The target is the type II secretion system protein GspF domain-containing protein from Chloroflexota.

Target sequence: MNEQTHAQLVANQIPEFLHLMEVSLRSGYNVSQCLEIAVKDMSGPMTTEVQLVLAEAKAGVPLLQAFDNWLSRCPSLDLDLTVATIHEQMEAGGNLANKFQFVAQVLPKLKRVG

Starting binder: MKKKKKKKRRRRRKRREAEFLKALVLAVKEVALEMVGEEEEEEVEEVSEEALEEIEEAAESDDGGDEEVLRRFQRRIFLRYLRLV

Computed backbone of the complex, before any changes:
């Protein structure tokens, strides 16, 4: 059948999400603000998932945990690498916008070569 | 006779997967080199050389080449580049 799972539909939206996150971060917004922008500017299942992440954060769940919960709901390579990027940023610091840009540029190569 | 033919197919598949992973490493390396500064370029080269060597060693080993192991390798190598950008 051609019907995609919810996780696959979310994964399809990850490149757009990463681009929007990158641009928002470079404009000076913090991560929570960038997520709110994504909810406003995107549509479909991505907005549902990002709204859940924001709701958990507002309820006091650490943001990293909220991303881990998201990956549990929607396992995919695209989201896995996205969440891993958040983990690396928290451990080593650096430029999160650069990291999101890198992931967005690498993901199509991972799928096209294979 | 069937066992010999099945082993030959497995070796060919394993070689094709190794060549796929090498191409992947080089493609990811190119993206990383575009994003890092000159000081990190040597580290990108080192990560790439180590990854390519590990892929070749796994392709020649009778014990290696499990698809799940190769995917975990792919993710691990990706993260090493990610730490440099």
């Amino acid at each position: 059948m051609n019907e995609q799972t919810h996780a696959q539909l979310v994964a399809n939206q990850i490149p757009e999400f990463l681009h929007l996150m990158e641009v928002s971060l470079r404009s000076g917004y913090n991560v929570s603000q960038c997520l709110e922008i994504a909810v406003k500017d995107m549509s479909g299942p991505m907005t549902t998932e990002v709204q859940l992440v924001l709701a958990e954060a507002k309820a006091g769940v650490p943001l990293l945990q909220a991303f881990d919960n998201w990956l549990s709901r929607c396992p995919s390579l695209d989201l896995d690498l996205t969440v891993a990027t958040i983990h690396e940023q928290m451990e080593a610091g650096g430029n999160l916008a650069n990291k999101f840009q890198f992931v967005a540029q690498v993901l199509p190569k991972l799928k096209r070569v294979g | 006779m069937k066992k010999k033919k099945k082993k030959k197919r497995r070796r060919r598949r394993k070689r094709r997967e190794a060549e796929f992973l090498k191409a992947l490493v080089l493609a990811v390396k190119e993206v990383a080199l575009e994003m890092v500064g000159e000081e990190e370029e040597e580290e990108v080269e080192e990560v790439s050389e180590e990854a390519l060597e590990e892929i070749e060693e796994a392709a020649e080993s009778d014990d290696g080449g499990d698809e799940e192991v190769l995917r975990r390798f792919q993710r691990r190598i990706f993260l090493r580049y990610l730490r440099l950008v």

All structures here were modeled, so every effect on binding is a prediction, not a measurement.

## Candidate 1

The first candidate combined F20H, A32N and R75I. The binder's Phe20 had rested on target Val113, Ala32 had grazed target Phe102, and Arg75 had formed a salt bridge with target Asp80. Computed binding held about level, so the starting design remained the current lead. His20 made no steady contact, while Asn32 lay against Phe102. The binder's Arg71 took over the Asp80 bridge, perhaps compensating for Ile75.

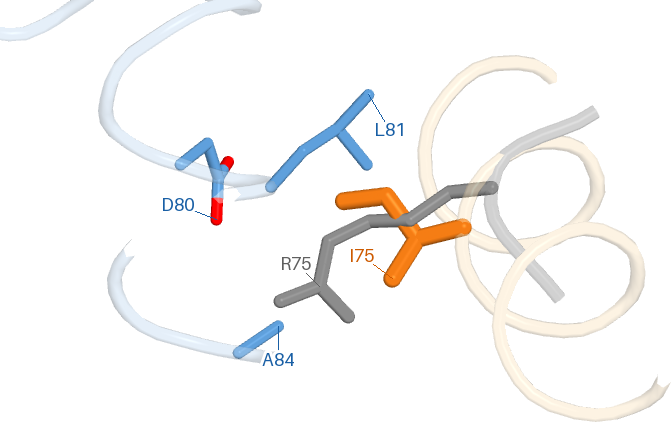
R75I near target Asp80, Leu81 and Ala84, with the old side chain gray, the new one orange and target residues blue. Only one of the repeated predictions is pictured each time, with dashes for its possible hydrogen bonds; the description keeps to bonds found in a majority of the models.

## Candidate 2

F20L and R83Q replaced the phenylalanine on target Val113 and an arginine paired with target Glu88. Computed binding hardly moved, and neither replacement was kept. Leu20 only brushed the target, but Gln83 hydrogen-bonded to Glu88, suggesting that a neutral partner could serve there.

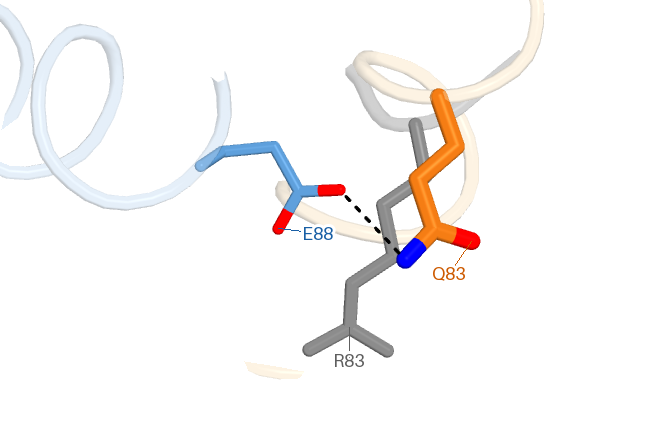
R83Q beside target Glu88.

## Candidate 3

L82M and V85M altered two binder residues lying against target Lys99 and Phe102; Leu82 also reached target Thr85 and Glu88. This candidate was expected to be a weaker binder and was dropped. Both methionines kept the same partners, so the contacts left the decline unexplained.

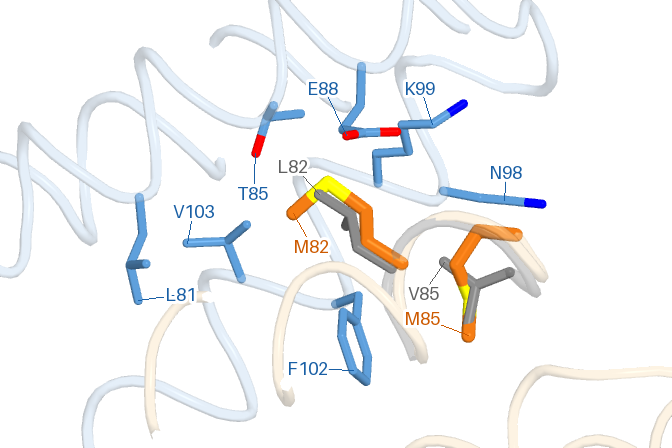
L82M and V85M near target Thr85, Glu88, Lys99 and Phe102.

## Candidate 4

F20Q, Y81Q and R83T changed the binder residues touching target Val113, Phe102 and Glu88, respectively. Computed binding went down, and the current lead stood. Neither glutamine made steady contact, Thr83 could not form the salt bridge, and binder Phe78 slipped off Phe102. Poorer coverage of that hydrophobic ring may have contributed.

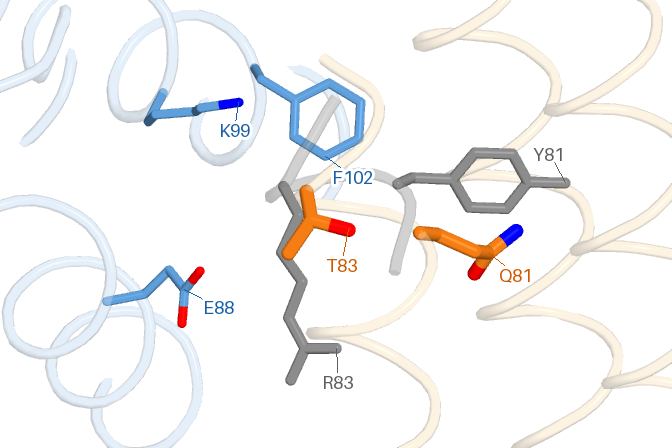
R83T and Y81Q near target Glu88, Lys99 and Phe102.

## Candidate 5

Next came E34H, Q74L and F78Q. The binder's Glu34 had grazed target Gln105, Gln74 had met target Leu110, and Phe78 had nestled among target Leu81, Phe102, Val103 and Val106. Computed binding went down sharply, and the candidate was discarded. No reliable bound arrangement emerged. Putting a polar amide into that hydrophobic patch was a plausible cause, though it was not tested alone.

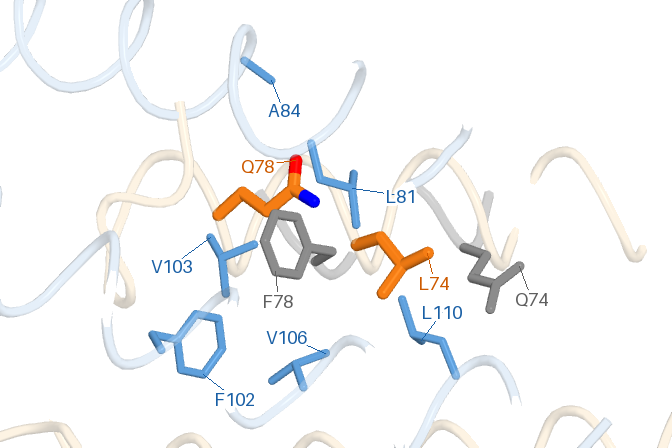
F78Q and Q74L overlaid on the earlier pose, near target Leu81, Phe102, Val106 and Leu110.

## Candidate 6

V31I enlarged a binder side chain touching target Phe102, Gln105, Val106 and Lys109, while Q74M replaced the glutamine on target Leu110. Computed binding went up, making this the current lead. Ile31 kept the same partners, Met74 only skimmed Leu110, and binder Ala32 settled against Phe102. Isoleucine's extra carbon may have improved the fit, but the two replacements were not separated.

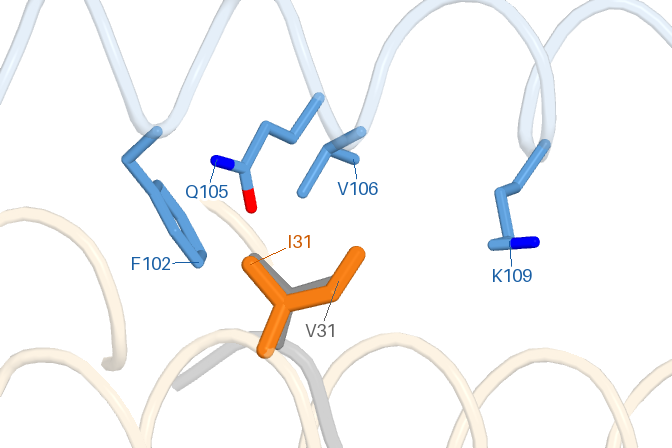
V31I against target Phe102, Gln105, Val106 and Lys109.

## Candidate 7

V28T and F78N placed polar groups at two binder positions that had contacted target Phe102 and Val106. The result was expected to be a weaker binder than the current lead and was set aside. Both new side chains made only glancing contact. As with Gln78, an amide probably suited this nonpolar surface poorly.

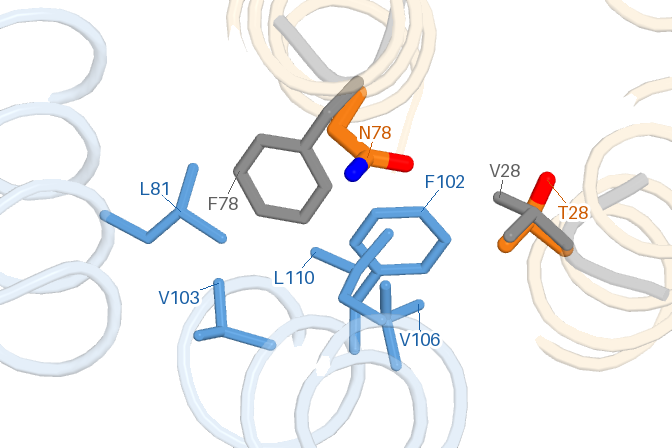
F78N and V28T near target Leu81, Phe102, Val106 and Leu110.

## Candidate 8

This candidate carried L21Y, L79E and Y81H. The binder's Leu21 had lacked a steady partner, Leu79 had brushed target Ala84 and Glu88, and Tyr81 had leaned on target Phe102. Computed binding went down steeply, ruling the set out. The complex could not be modeled with confidence, so any explanation was tentative: Glu79 might have repelled Glu88, or His81 covered Phe102 poorly.

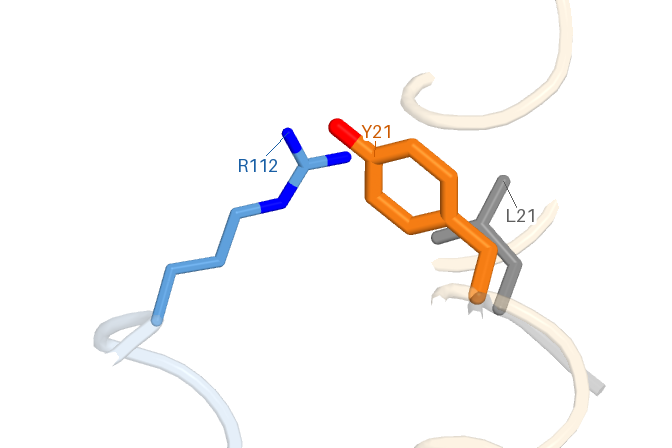
L21Y overlaid on the earlier pose, near target Arg112.

## Candidate 9

M35F and Y81L changed two binder residues on target Phe102; Met35 also touched target Asn98 and Gln101. Computed binding stayed much the same, as did the current lead. Phe35 additionally reached target Gln105, while Leu81 of the binder scarcely met Phe102. A gain and a loss may have canceled.

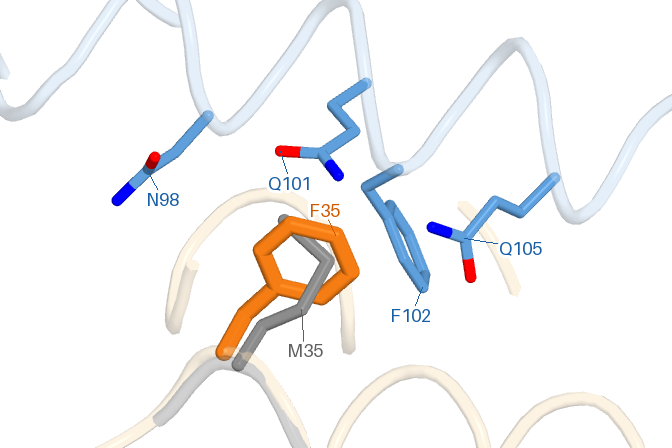
M35F against target Asn98, Gln101, Phe102 and Gln105.

## Candidate 10

F20S removed a ring that in the current lead lay against target Arg112, and R83K replaced the arginine bridging to target Glu88. With computed binding essentially unchanged, neither was adopted. Ser20 had no steady partner, and Lys83 touched Glu88 without a salt bridge. Both original interactions appeared dispensable.

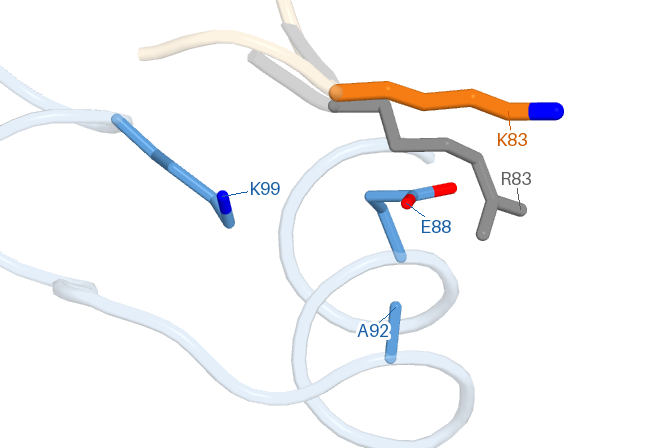
R83K near target Glu88, Ala92 and Lys99.

## Candidate 11

F20Y added a hydroxyl to the ring on target Arg112, and L70I altered a binder residue without steady target contact. Computed binding was about the same, and the current lead was retained. Tyr20 lay on target Val113 instead, while Ile70 made no lasting contact. This edge of the interface seemed tolerant.

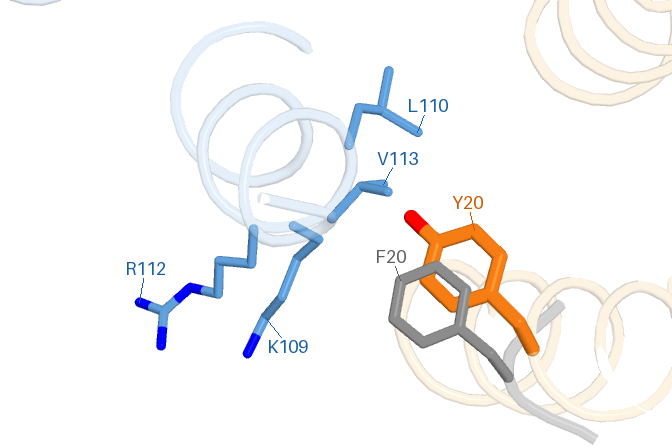
F20Y near target Lys109, Leu110, Arg112 and Val113.

## Candidate 12

V28G, F78L and L82V shrank three binder side chains. Val28 had touched target Phe102 and Val106, Phe78 had occupied the adjoining hydrophobic patch, and Leu82 had met target Thr85, Glu88 and Lys99. This candidate was expected to be a stronger binder and became the current lead.

Gly28 barely reached the target, but Leu78 contacted target Leu81, Phe102, Val106 and Leu110. Val82 touched Thr85, Lys99 and Phe102, preserving a backbone hydrogen bond to Lys99. The binder's Arg71 also gained contact with target Leu77. Smaller nonpolar residues may together have let the helices sit more snugly.

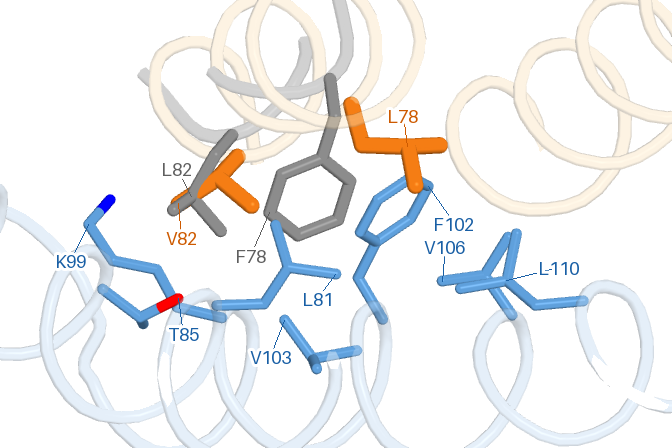
L82V and F78L near target Leu81, Thr85, Lys99, Phe102 and Val106.

## Candidate 13

I31F and R75H replaced the isoleucine on target Phe102, Gln105 and Val106 and an arginine paired with target Asp80. Computed binding went down, so both were rejected. Phe31 added contact with target Lys109 as binder Ala27 lost it, and His75 offered Asp80 only a hydrogen bond. Since Ile75 had been tolerated earlier, the bulkier ring at position 31 may have mattered as well as the lost charge.

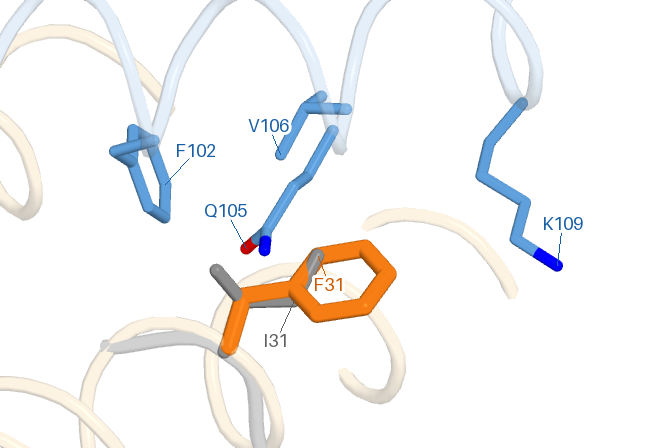
I31F against target Phe102, Gln105, Val106 and Lys109.

## Candidate 14

L24E and A32F changed the binder residues resting on target Leu110 and Phe102, respectively. The candidate was expected to be a much weaker binder and went no further. Glu24 lay against target Lys109 and Leu110 without forming a salt bridge, and Phe32 hardly touched Phe102. An unpaired charge beside leucine, or a ring too large for its space, could have been responsible.

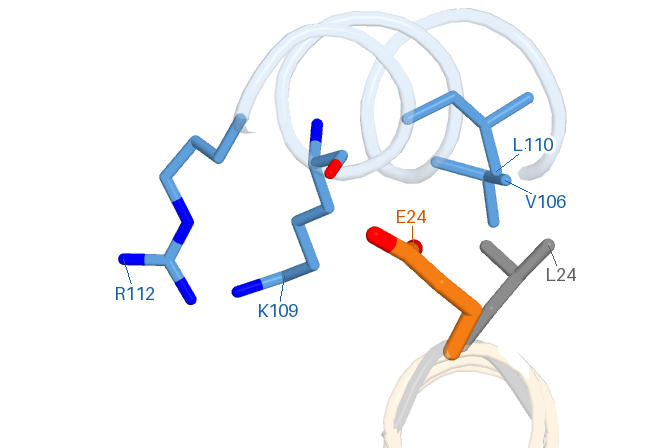
L24E near target Val106, Lys109, Leu110 and Arg112.

## Candidate 15

R71E reversed the charge of a binder residue that touched target Leu77 and bridged to target Asp80. L79Y replaced a leucine on target Leu81 and Ala84. Computed binding went down, leaving the current lead in place. Tyr79 hydrogen-bonded to target Glu88, but Glu71 sat close to Asp80, and repulsion between the two acids probably outweighed that bond.

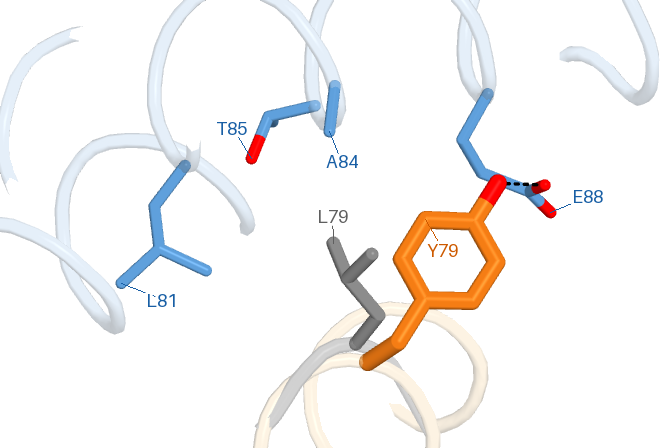
L79Y near target Leu81, Ala84, Thr85 and Glu88.

## Candidate 16

E17N neutralized a binder residue with no steady target contact, and F20M replaced the ring then lying on target Leu110 and Val113. Computed binding went up, and this became the current lead. Asn17 had no steady partner and Met20 made only light contact, so neither directly explained the gain. A shift in pose may have helped: binder Glu30 paired with target Lys109 and binder Met74 reached target Leu77, although Leu78 lost some contacts.

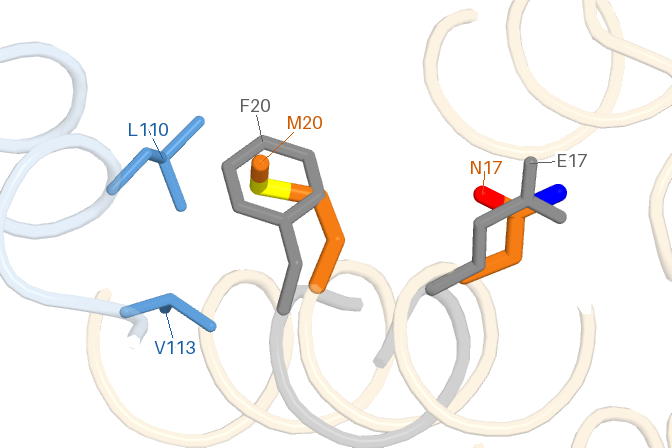
F20M and E17N near target Leu110 and Val113, with the old binder overlaid on the new pose.

## Candidate 17

A23Q, R75K and V82P were introduced together. The binder's Ala23 had touched target Val113, Arg75 had bridged to target Asp80, and Val82 had rested on target Thr85, Lys99 and Phe102. Computed binding went down heavily, and the candidate was abandoned. The model gave no trustworthy placement. Proline lacks the backbone hydrogen that a helix needs and may have distorted this one, though the other replacements could have contributed.

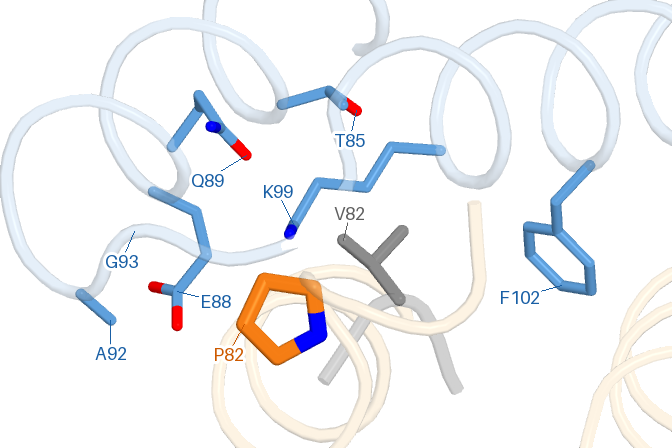
V82P overlaid on the earlier pose, near target Thr85, Glu88, Lys99 and Phe102.

## The resulting design

Candidate 16 was the best overall, carrying E17N, F20M, V28G, V31I, Q74M, F78L and L82V. It was expected to be a far stronger binder than the starting design, and its interface was modeled with confidence.

Final binder: MKKKKKKKRRRRRKRRNAEMLKALVLAGKEIALEMVGEEEEEEVEEVSEEALEEIEEAAESDDGGDEEVLRRFMRRILLRYVRLV

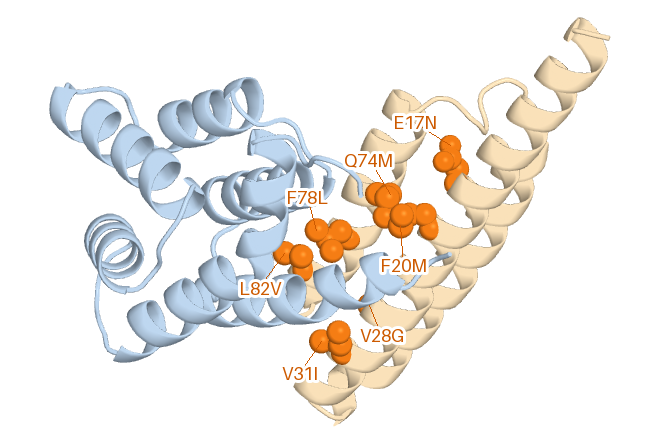
The final complex, with the target pale blue, the binder pale orange and side chains that differ from the start as orange spheres.

## What the target wants

The predictions favored nonpolar coverage of target Phe102 and its neighbors by the binder's first and third helices. Binder Ile31, Met35, Leu78, Tyr81 and Val82 surrounded that ring, while Leu24 covered target Leu110. Moderate aliphatic side chains suited positions 31, 78 and 82, accompanied by small residues at 28 and 32.

Around this core, the models favored complementary charges: binder Arg71 and Arg75 against target Asp80, and binder Glu30 against target Lys109. Binder Arg83 paired with target Glu88, though glutamine or lysine could stand in, and position 20 accepted varied side chains.

The predictions argued against polar residues at binder positions 78 and 81, acids at 24, 71 and 79, aromatic rings at 31 and 32, and proline at 82. Each was tried only alongside other replacements, so these cautions remained inferences.